An antibody Fv against a Treponema RelE/ParE family toxin

The starting design is an antibody Fv that sits across a helix, a neighbouring loop and several strands of its target, a type II toxin-antitoxin system RelE/ParE family toxin from Treponema.

Target sequence: MEVEKKIHADFFKTEQNNEPVRDFLKALSPEDKKSVGADIMAVEMSWPIGYPMVRKLDTDLWEVRTGISDKRIGRIMFTVSGNTMILLDLFDNCVVE

Starting design: VH: QVQLVQSGSEVKKPGASVKVSCKASGYDLTRSVISWVRQAPGQGLEWMGWIFARLYEYKYGNNLQGRVTVTTDTSTATAYMEVRSLTSDDTAVYYCARSPGPPSPFQLDVWGQGTLVTVSS VL: DVVMTQSPLSLPVTLGQPASISCRSSQSLEDDFGNLKLNWFQQRPGQSPRRLIYKASNRASGVPDRFSGSGSGTTFTLKISRVEAEDVGIYYCMQFIEHPLTFGQGTKVEIK

Modelled complex:
């Protein structure tokens, strides 16, 4: 039996047809791209989920946190509309200990 | 099969430190939360802390925050818990337990066999 | 901290009879999505704990269907429909709505 996703990720498109999250993913190394993709898929498979992987930022606004190389955390902002996880934008930053 | 195997029992004097290891097999240690729980003789369970190596994130229990450090070594698939400045009140069996990362953090679905730490003069 | 209170603390039972264990929390264990952040664990004599029930009512893999969990808000119940000898041990509830994670005091189930 095929396992079904709870929600389906899609990339936000700007009016100029840019997709900031897609472009970020394309720029990652193959290893980091696979790791970030797995984290997005974990949200798709099991939504709703929360801390530590997903933080609520505001009404209908969340971030999924994903570890990438060089001790960086990718923070991908998303909203959920129906059963679509719309990947809006992203930041990355070094881990502060 | 998923398995957590802990280091052997230890006897310590007050004021010493102890570092308990927890070796994971059958899954990727970095993609799950590893929790530490202790149980004093004849007593209940007390959560001590957890680490999620993939996100470089950790939390500790309130009573132990200053004395406990949790870490991982991904090259050996091993988690560690260190308790410093031991007192006799720290005599307990210490367990590591896995909690799968998303979707099910903090679930404690697989437990290690436990490590008895005895603190006596 | 969220305080978890179990009752009874000691539960002698007759084989084949039902058993019921209560767990009460000092605050609601329901998250923004309606998930109940409470698990039940069993610790048989001399063994590590094992997870029985997750998110209040879901049986973990390999747990017999004589175990069931229910509850909402601040009050939760673990039931064993017909107690077997292997069910002897201590049962703990644990909340994971807030840090620190906290357990109930435990309920010792014994055959009388």
């Amino acid at each position: 039996m095929e396992v079904e996703k709870k929600i389906h990720a899609d990339f936000f498109k700007t009016e100029q047809n840019n997709e900031p999250v897609r472009d970020f993913l394309k720029a990652l190394s193959p290893e980091d791209k696979k790791s970030v993709g797995a984290d997005i898929m974990a949200v798709e498979m099991s939504w709703p989920i929360g801390y530590p992987m997903v933080r609520k930022l505001d009404t209908d606004l969340w971030e999924v946190r994903t570890g990438i190389s060089d001790k960086r955390i990718g923070r991908i902002m998303f909203t959920v509309s129906g059963n679509t996880m719309i990947l809006l934008d992203l930041f990355d930053n070094c881990v502060v200990e | 099969q998923v398995q957590l195997v802990q280091s052997g029992s230890e006897v310590k004097k007050p004021g010493a430190s102890v570092k308990v290891s927890c070796k994971a097999s059958g899954y990727d240690l970095t993609r799950s939360v590893i929790s530490w729980v202790r149980q004093a003789p004849g007593q209940g369970l007390e959560w001590m802390g957890w680490i999620f190596a993939r996100l470089y994130e950790y939390k500790y229990g309130n009573n132990l925050q200053g004395r406990v450090t949790v870490t991982t070594d991904t090259s050996t698939a091993t988690a560690y818990m260190e308790v410093r400045s031991l007192t006799s009140d720290d005599t307990a069996v210490y367990y590591c337990a896995r909690s799968p990362g998303p979707p099910s953090p903090f679930q404690l679905d697989v437990w290690g066999q436990g490590t008895l730490v005895t603190v006596s003069s | 901290d969220v305080v978890m209170t179990q009752s009874p603390l000691s539960l002698p039972v007759t084989l084949g009879q039902p058993a019921s264990i209560s767990c009460r929390s000092s605050q609601s264990l329901e998250d923004d999505f309606g998930n109940l952040k409470l698990n039940w664990f069993q610790q048989r004599p001399g063994q590590s704990p094992r997870r029985l029930i997750y998110k209040a009512s879901n049986r973990a893999s390999g747990v017999p269907d004589r175990f069931s969990g229910s509850g909402s808000g601040t009050t939760f119940t673990l039931k064993i429909s017909r107690v077997e000898a292997e069910d002897v041990g201590i049962y703990y509830c644990m909340q994971f709505i807030e840090h620190p994670l906290t357990f109930g005091q435990g309920t010792k189930v014994e055959i009388k």

Numbering runs sequentially along each chain, not by an antibody scheme. Binder residues carry VH or VL, and all others are the target's. VH R31 and VH R54 form salt bridges with D39 on the helix, while VH L55 and VH Y56 lie against the strand residue I73. Side chains from both chains surround the loop's Y51, and VL F33 rests on W47, P48 and W62.

Every structure and every effect on binding here is computed, not measured. Each variant is made from, and compared with, the best design so far, called the reference.

Would VH E57→W / VL H99→Q make the binder better? Result: probably not; it looks far worse. In the reference, both residues pack on Y51, and VH E57 also hydrogen-bonds to it and pairs with R65. The variant has no reliable placement. Tryptophan cannot supply that salt bridge, which may contribute.

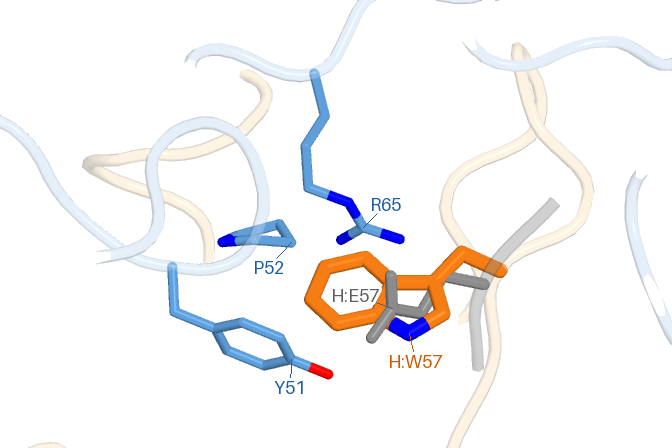
VH E57→W overlaid on the reference pose, with the old side chain gray, the new one orange, and target Y51, P52 and R65 blue. Only one of the repeated predictions is pictured each time, with dashes for its possible hydrogen bonds; some don't hold up in repeat predictions, and the text doesn't count them.

With VH F106→Y / VL F33→Y, is the binder predicted to hold on more firmly? Result: no, less firmly. The phenylalanines pack on Y51 and P52, and on W47, P48 and W62, respectively. Added hydroxyls may suit these largely nonpolar contacts poorly, but the variant's pose is too uncertain to tell.

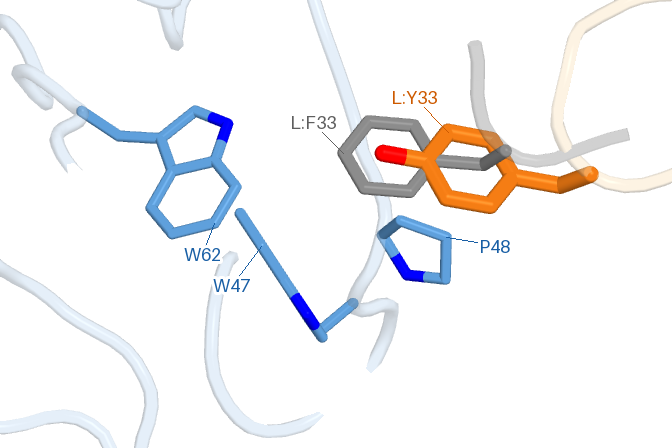
VL F33→Y beside target W47, P48 and W62.

If the reference acquires VH L55→E / VL F33→W, which way does predicted binding move? Result: sharply downward. VH L55 lies against P52, R65, T66 and I73, where a charge may be costly to bury, and tryptophan adds bulk near W47. No trustworthy pose emerges to separate these possibilities.

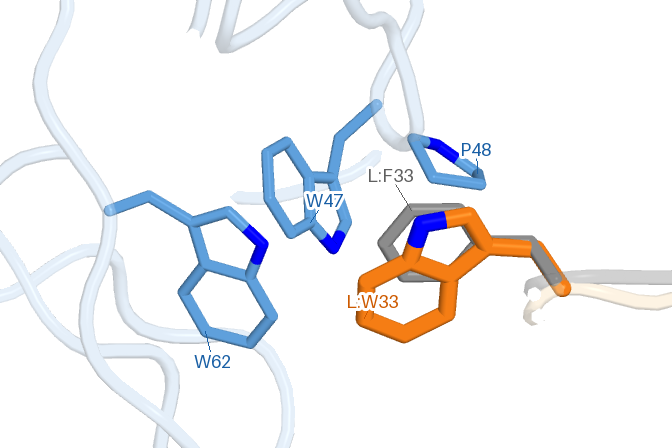
VL F33→W overlaid on the reference pose, with target W47, P48 and W62.

Would VH R54→S / VH P102→L improve the design? Result: probably not; it looks about the same. Serine gives up the D39 salt bridge and hydrogen bonds to S35, T66 and G67. Leucine keeps proline's contact with A42 but not I49 or M53. New contacts, VH R31 with S35 and VH L55 with M53, may compensate.

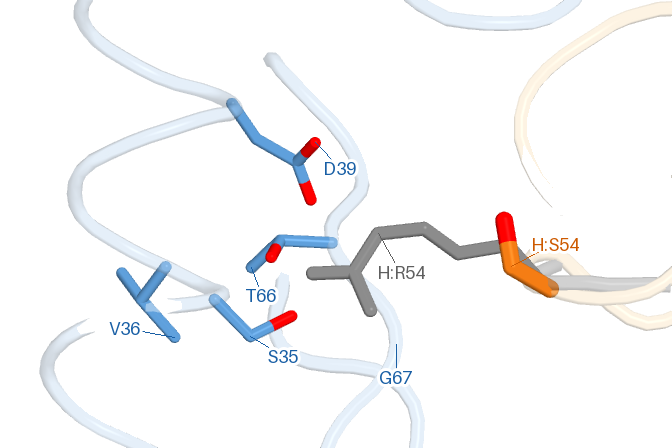
VH R54→S with target S35, V36, D39, T66 and G67.

Given VH R31→Y / VH S32→D / VL F33→H, is a firmer hold expected? Result: yes, and this becomes the reference. Tyrosine trades the D39 salt bridge for a hydrogen bond and packs on M53, plausibly suiting a spot that is both polar and greasy. Neither serine nor aspartate makes steady contact, and histidine only grazes P48. No single edit can be credited.

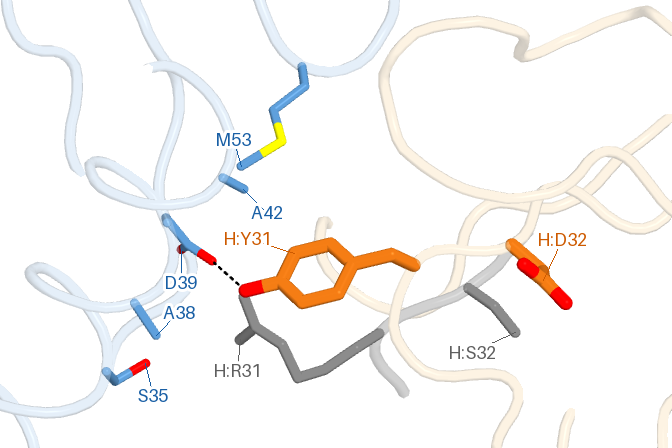
VH R31→Y / VH S32→D near target S35, A38, D39, A42 and M53.

Where does predicted binding go with VH Y56→I / VH F106→M? Result: far downward. The reference lays VH Y56 on K71, I73 and V96, and VH F106 on Y51. The variant finds no dependable pose, perhaps because flat rings cover these surfaces better than aliphatic chains do.

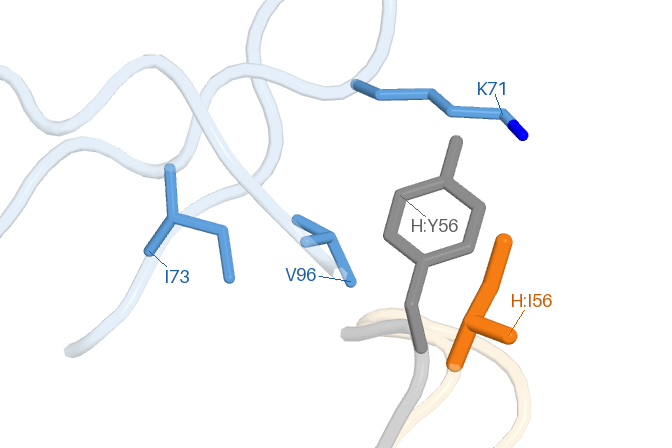
VH Y56→I beside target K71, I73 and V96.

Would VH Y31→L / VH W50→I / VH P103→R make a better binder? Result: probably not; it looks much worse, and its placement is uncertain. Leucine cannot hydrogen-bond to D39, isoleucine offers Y51 less surface than tryptophan, and arginine puts a long, charged chain where proline meets S46 and I49. Any of these could be responsible.

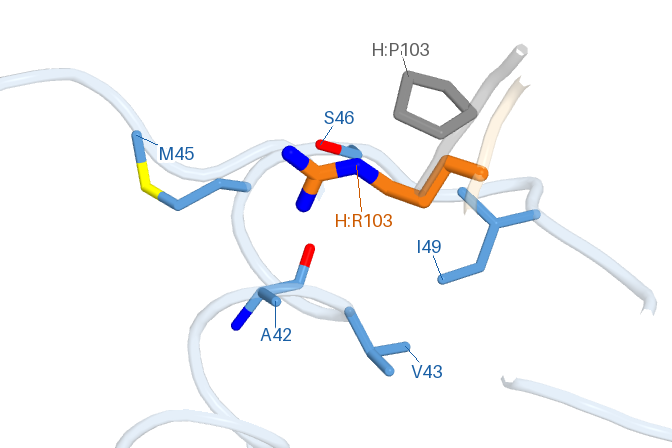
VH P103→R overlaid on the reference pose, with target A42, V43, M45, S46 and I49.

Does VH G101→A / VL F96→S tighten the modelled grip? Result: yes, and both edits are carried forward. Alanine's methyl group packs on M53, where glycine makes no steady contact, while VL position 96 stays off the target. The added packing is a plausible cause, although some neighbouring contacts and a salt bridge from VH E57 to R55 disappear.

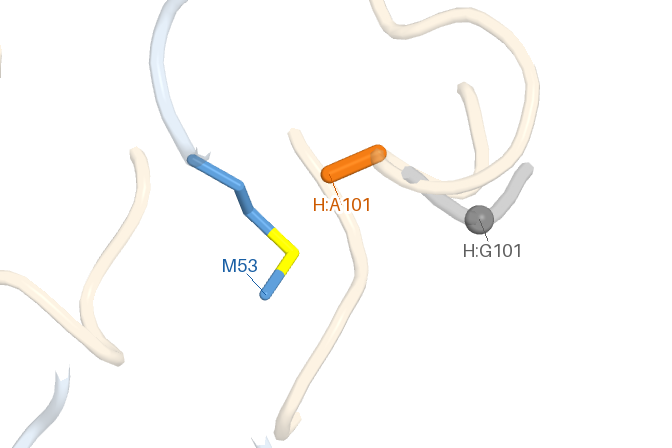
VH G101→A beside target M53.

Which direction does predicted binding take after VH W50→R / VH R54→I? Result: steeply down, with no convincing pose. The edits remove a ring from Y51 and the polar bonds to S35 and D39. Since serine is tolerated at VH position 54 in an earlier variant, losing arginine alone may not explain the drop.

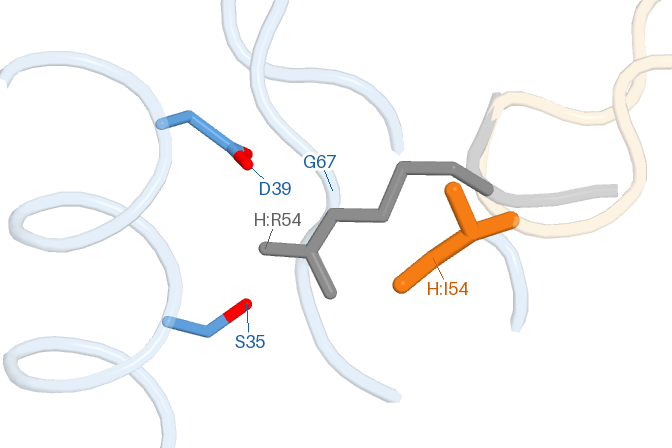
VH R54→I overlaid on the reference pose, with target S35, D39 and G67.

Would VH P100→Y / VL I97→L help? Result: probably not; it looks unchanged. Neither position touches the target steadily, before or after. Extra packing of VH R54 on D39 and VH P102 on I49 brings no evident benefit.

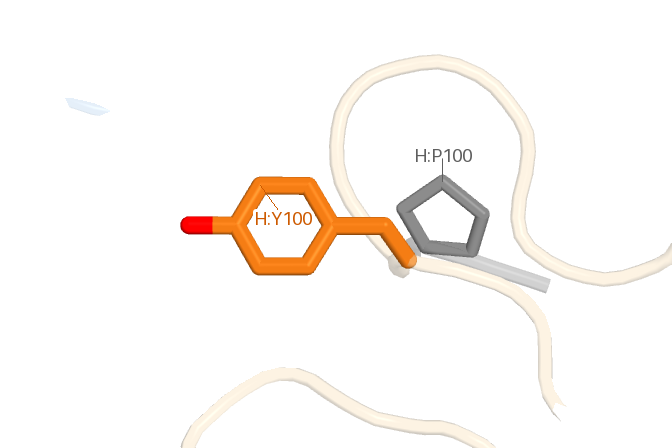
VH P100→Y, with no target residue close enough to draw.

With VH R54→F / VH P105→A, should we expect a firmer hold? Result: no, a far weaker one. Phenylalanine cannot reproduce arginine's bonds to S35 and D39, and alanine may loosen the loop where proline meets P52. The variant cannot be placed reliably, so both explanations remain inferences.

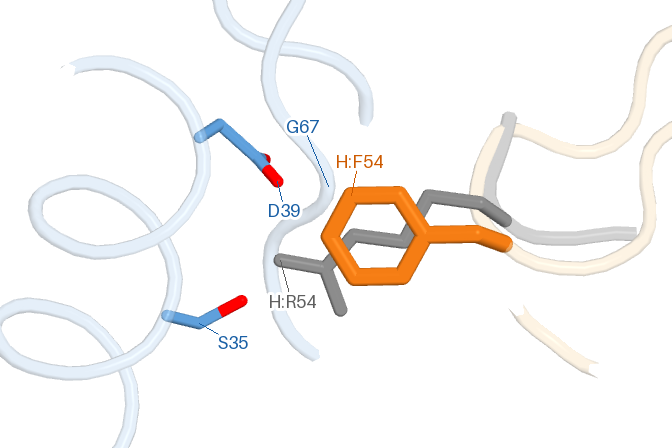
VH R54→F overlaid on the reference pose, with target S35, D39 and G67.

Suppose the reference takes VH P103→G / VL N35→F: which way does binding move? Result: upward, most likely, making this the new reference. Phenylalanine packs on P48, which asparagine only brushes. Glycine, like proline, skims S46 and I49, but may let the loop settle. VH P102 gains A42 and VH Y31 bonds to the D39 backbone, while VL D32 loses its salt bridge with K56.

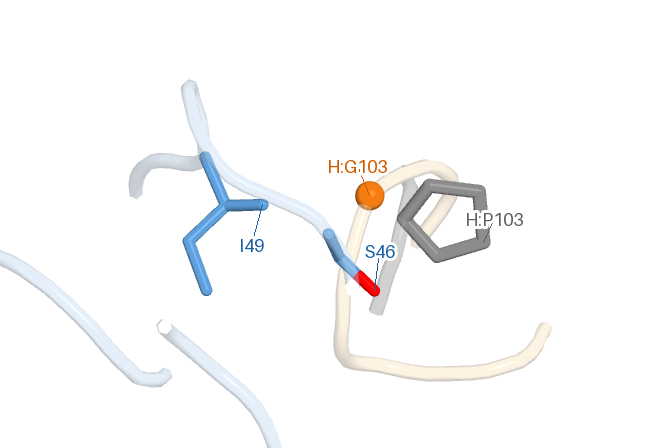
VH P103→G beside target S46 and I49.

Would VH L55→M / VL H33→T improve the binder? Result: probably not; it looks far worse. Methionine keeps R65 and T66 but loses I73. Histidine covers W47, P48 and W62 in this reference, whereas the smaller threonine reaches only P48. VH A101 also leaves M53, so thinner packing is the likely explanation.

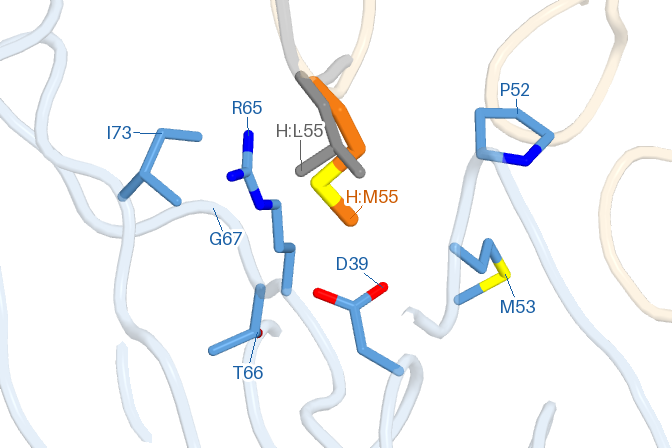
VH L55→M among target D39, P52, M53, R65, T66, G67 and I73.

Is the hold predicted to be firmer with VL L36→N / VL P100→L? Result: no, about as firm as before. Neither old nor new side chains make steady target contact. Gains elsewhere, including a hydrogen bond from VL H33 to the I49 backbone, do not shift the outcome.

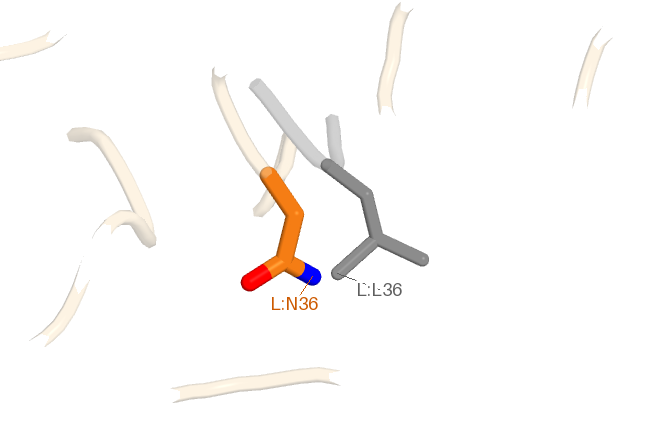
VL L36→N, with no target residue near enough to show.

How does predicted binding respond to VH Y56→L / VH P102→E? Result: it falls a long way. Leucine loses tyrosine's packing on K71 and I73. Glutamate meets S46 instead of A42 and M53, nonpolar partners that presumably suit a charge poorly. New packing elsewhere on P52 and A42 does not make up the loss.

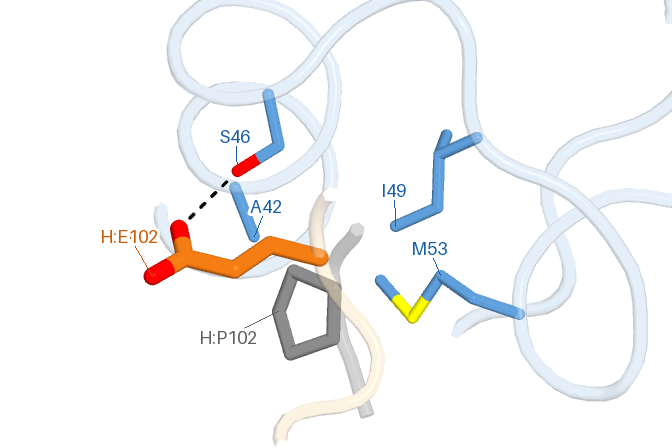
VH P102→E near target A42, S46, I49 and M53.

Would VH D28→S / VH V33→I / VH Y58→K give a better binder? Result: probably not; it looks much the same. Isoleucine packs on P52, which valine scarcely reaches, but VH P105 loses that contact, so the changes may offset each other. The other edited positions stay off the target.

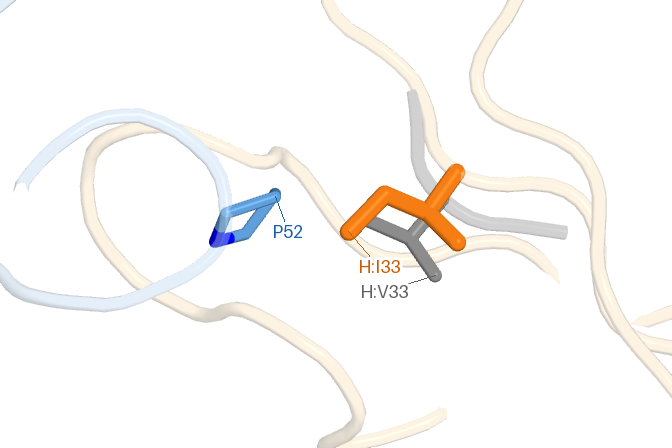
VH V33→I beside target P52.

Does restoring the starting residues with VH A101→G / VH G103→P / VL H33→F strengthen the modelled hold? Result: no, it weakens it. Glycine gives up M53, and phenylalanine keeps W47 and P48 but misses W62. Proline packs on S46, while VH Y31 loses its bond to the D39 backbone. This supports the reference's residues as a set, though not individually.

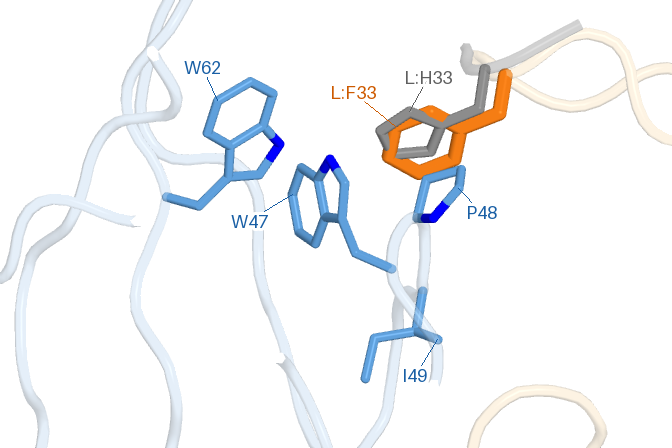
VL H33→F with target W47, P48, I49 and W62.

With VH Y56→D / VH G103→L, where is binding expected to go? Result: far downward. Aspartate makes no steady contact, despite the positive K71 that tyrosine packs against, suggesting that ring surface matters more here than opposite charge. Leucine only grazes S46, and VH R54 shifts its backbone hydrogen bond from S35 to G67.

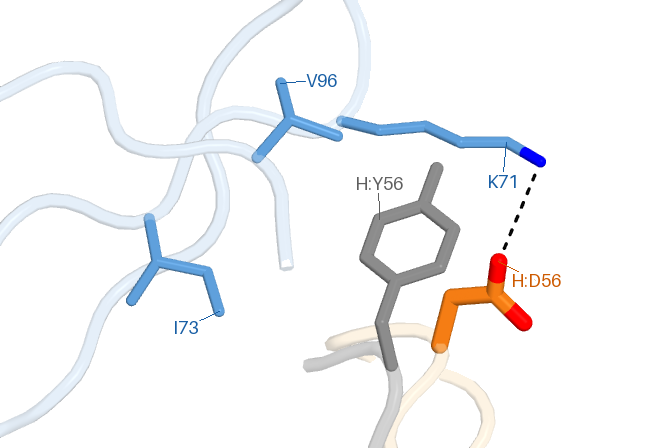
VH Y56→D near target K71, I73 and V96.

The best design overall carries VH R31→Y / VH S32→D / VH G101→A / VH P103→G / VL F33→H / VL N35→F / VL F96→S. It is predicted to bind far better than the start, with a confidently modelled interface.

Final design: VH: QVQLVQSGSEVKKPGASVKVSCKASGYDLTYDVISWVRQAPGQGLEWMGWIFARLYEYKYGNNLQGRVTVTTDTSTATAYMEVRSLTSDDTAVYYCARSPAPGSPFQLDVWGQGTLVTVSS VL: DVVMTQSPLSLPVTLGQPASISCRSSQSLEDDHGFLKLNWFQQRPGQSPRRLIYKASNRASGVPDRFSGSGSGTTFTLKISRVEAEDVGIYYCMQSIEHPLTFGQGTKVEIK

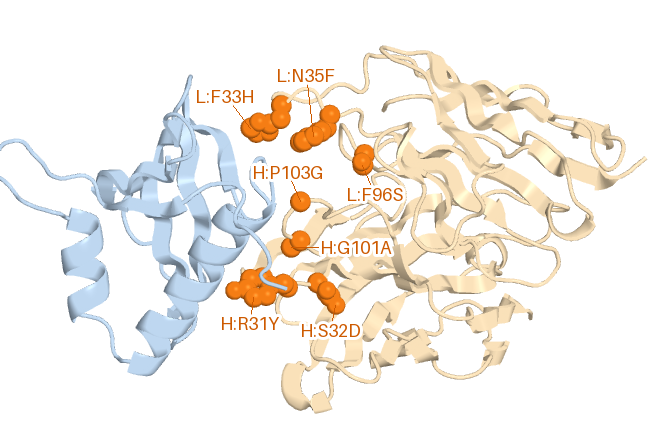
The final complex, with the target pale blue, the binder pale orange, and side chains that differ from the start as orange spheres.

So what does this target want? Because edits come in groups, the lessons for single positions are inferences. At the helix, the predictions favor polar partners for D39 and S35, here VH Y31 and VH R54, and compact nonpolar packing on M53 and A42 from VH A101 and VH P102, with glycine at VH position 103. Around Y51 and P52, they favor keeping the rings of VH W50, VH F52, VH F106 and VL H99, along with VH E57, which also pairs with R65. The I73 surface suits leucine at VH position 55 and an aromatic ring at VH position 56, while the patch around W47, P48 and W62 suits VL H33 and VL F35.

The predictions disfavor trading these rings for non-aromatic side chains, placing acids at VH positions 55, 56 or 102, putting large hydrophobic residues at VH position 54, and adding bulk at VH position 103 or VL position 33. Variants that edit only positions away from the target change little.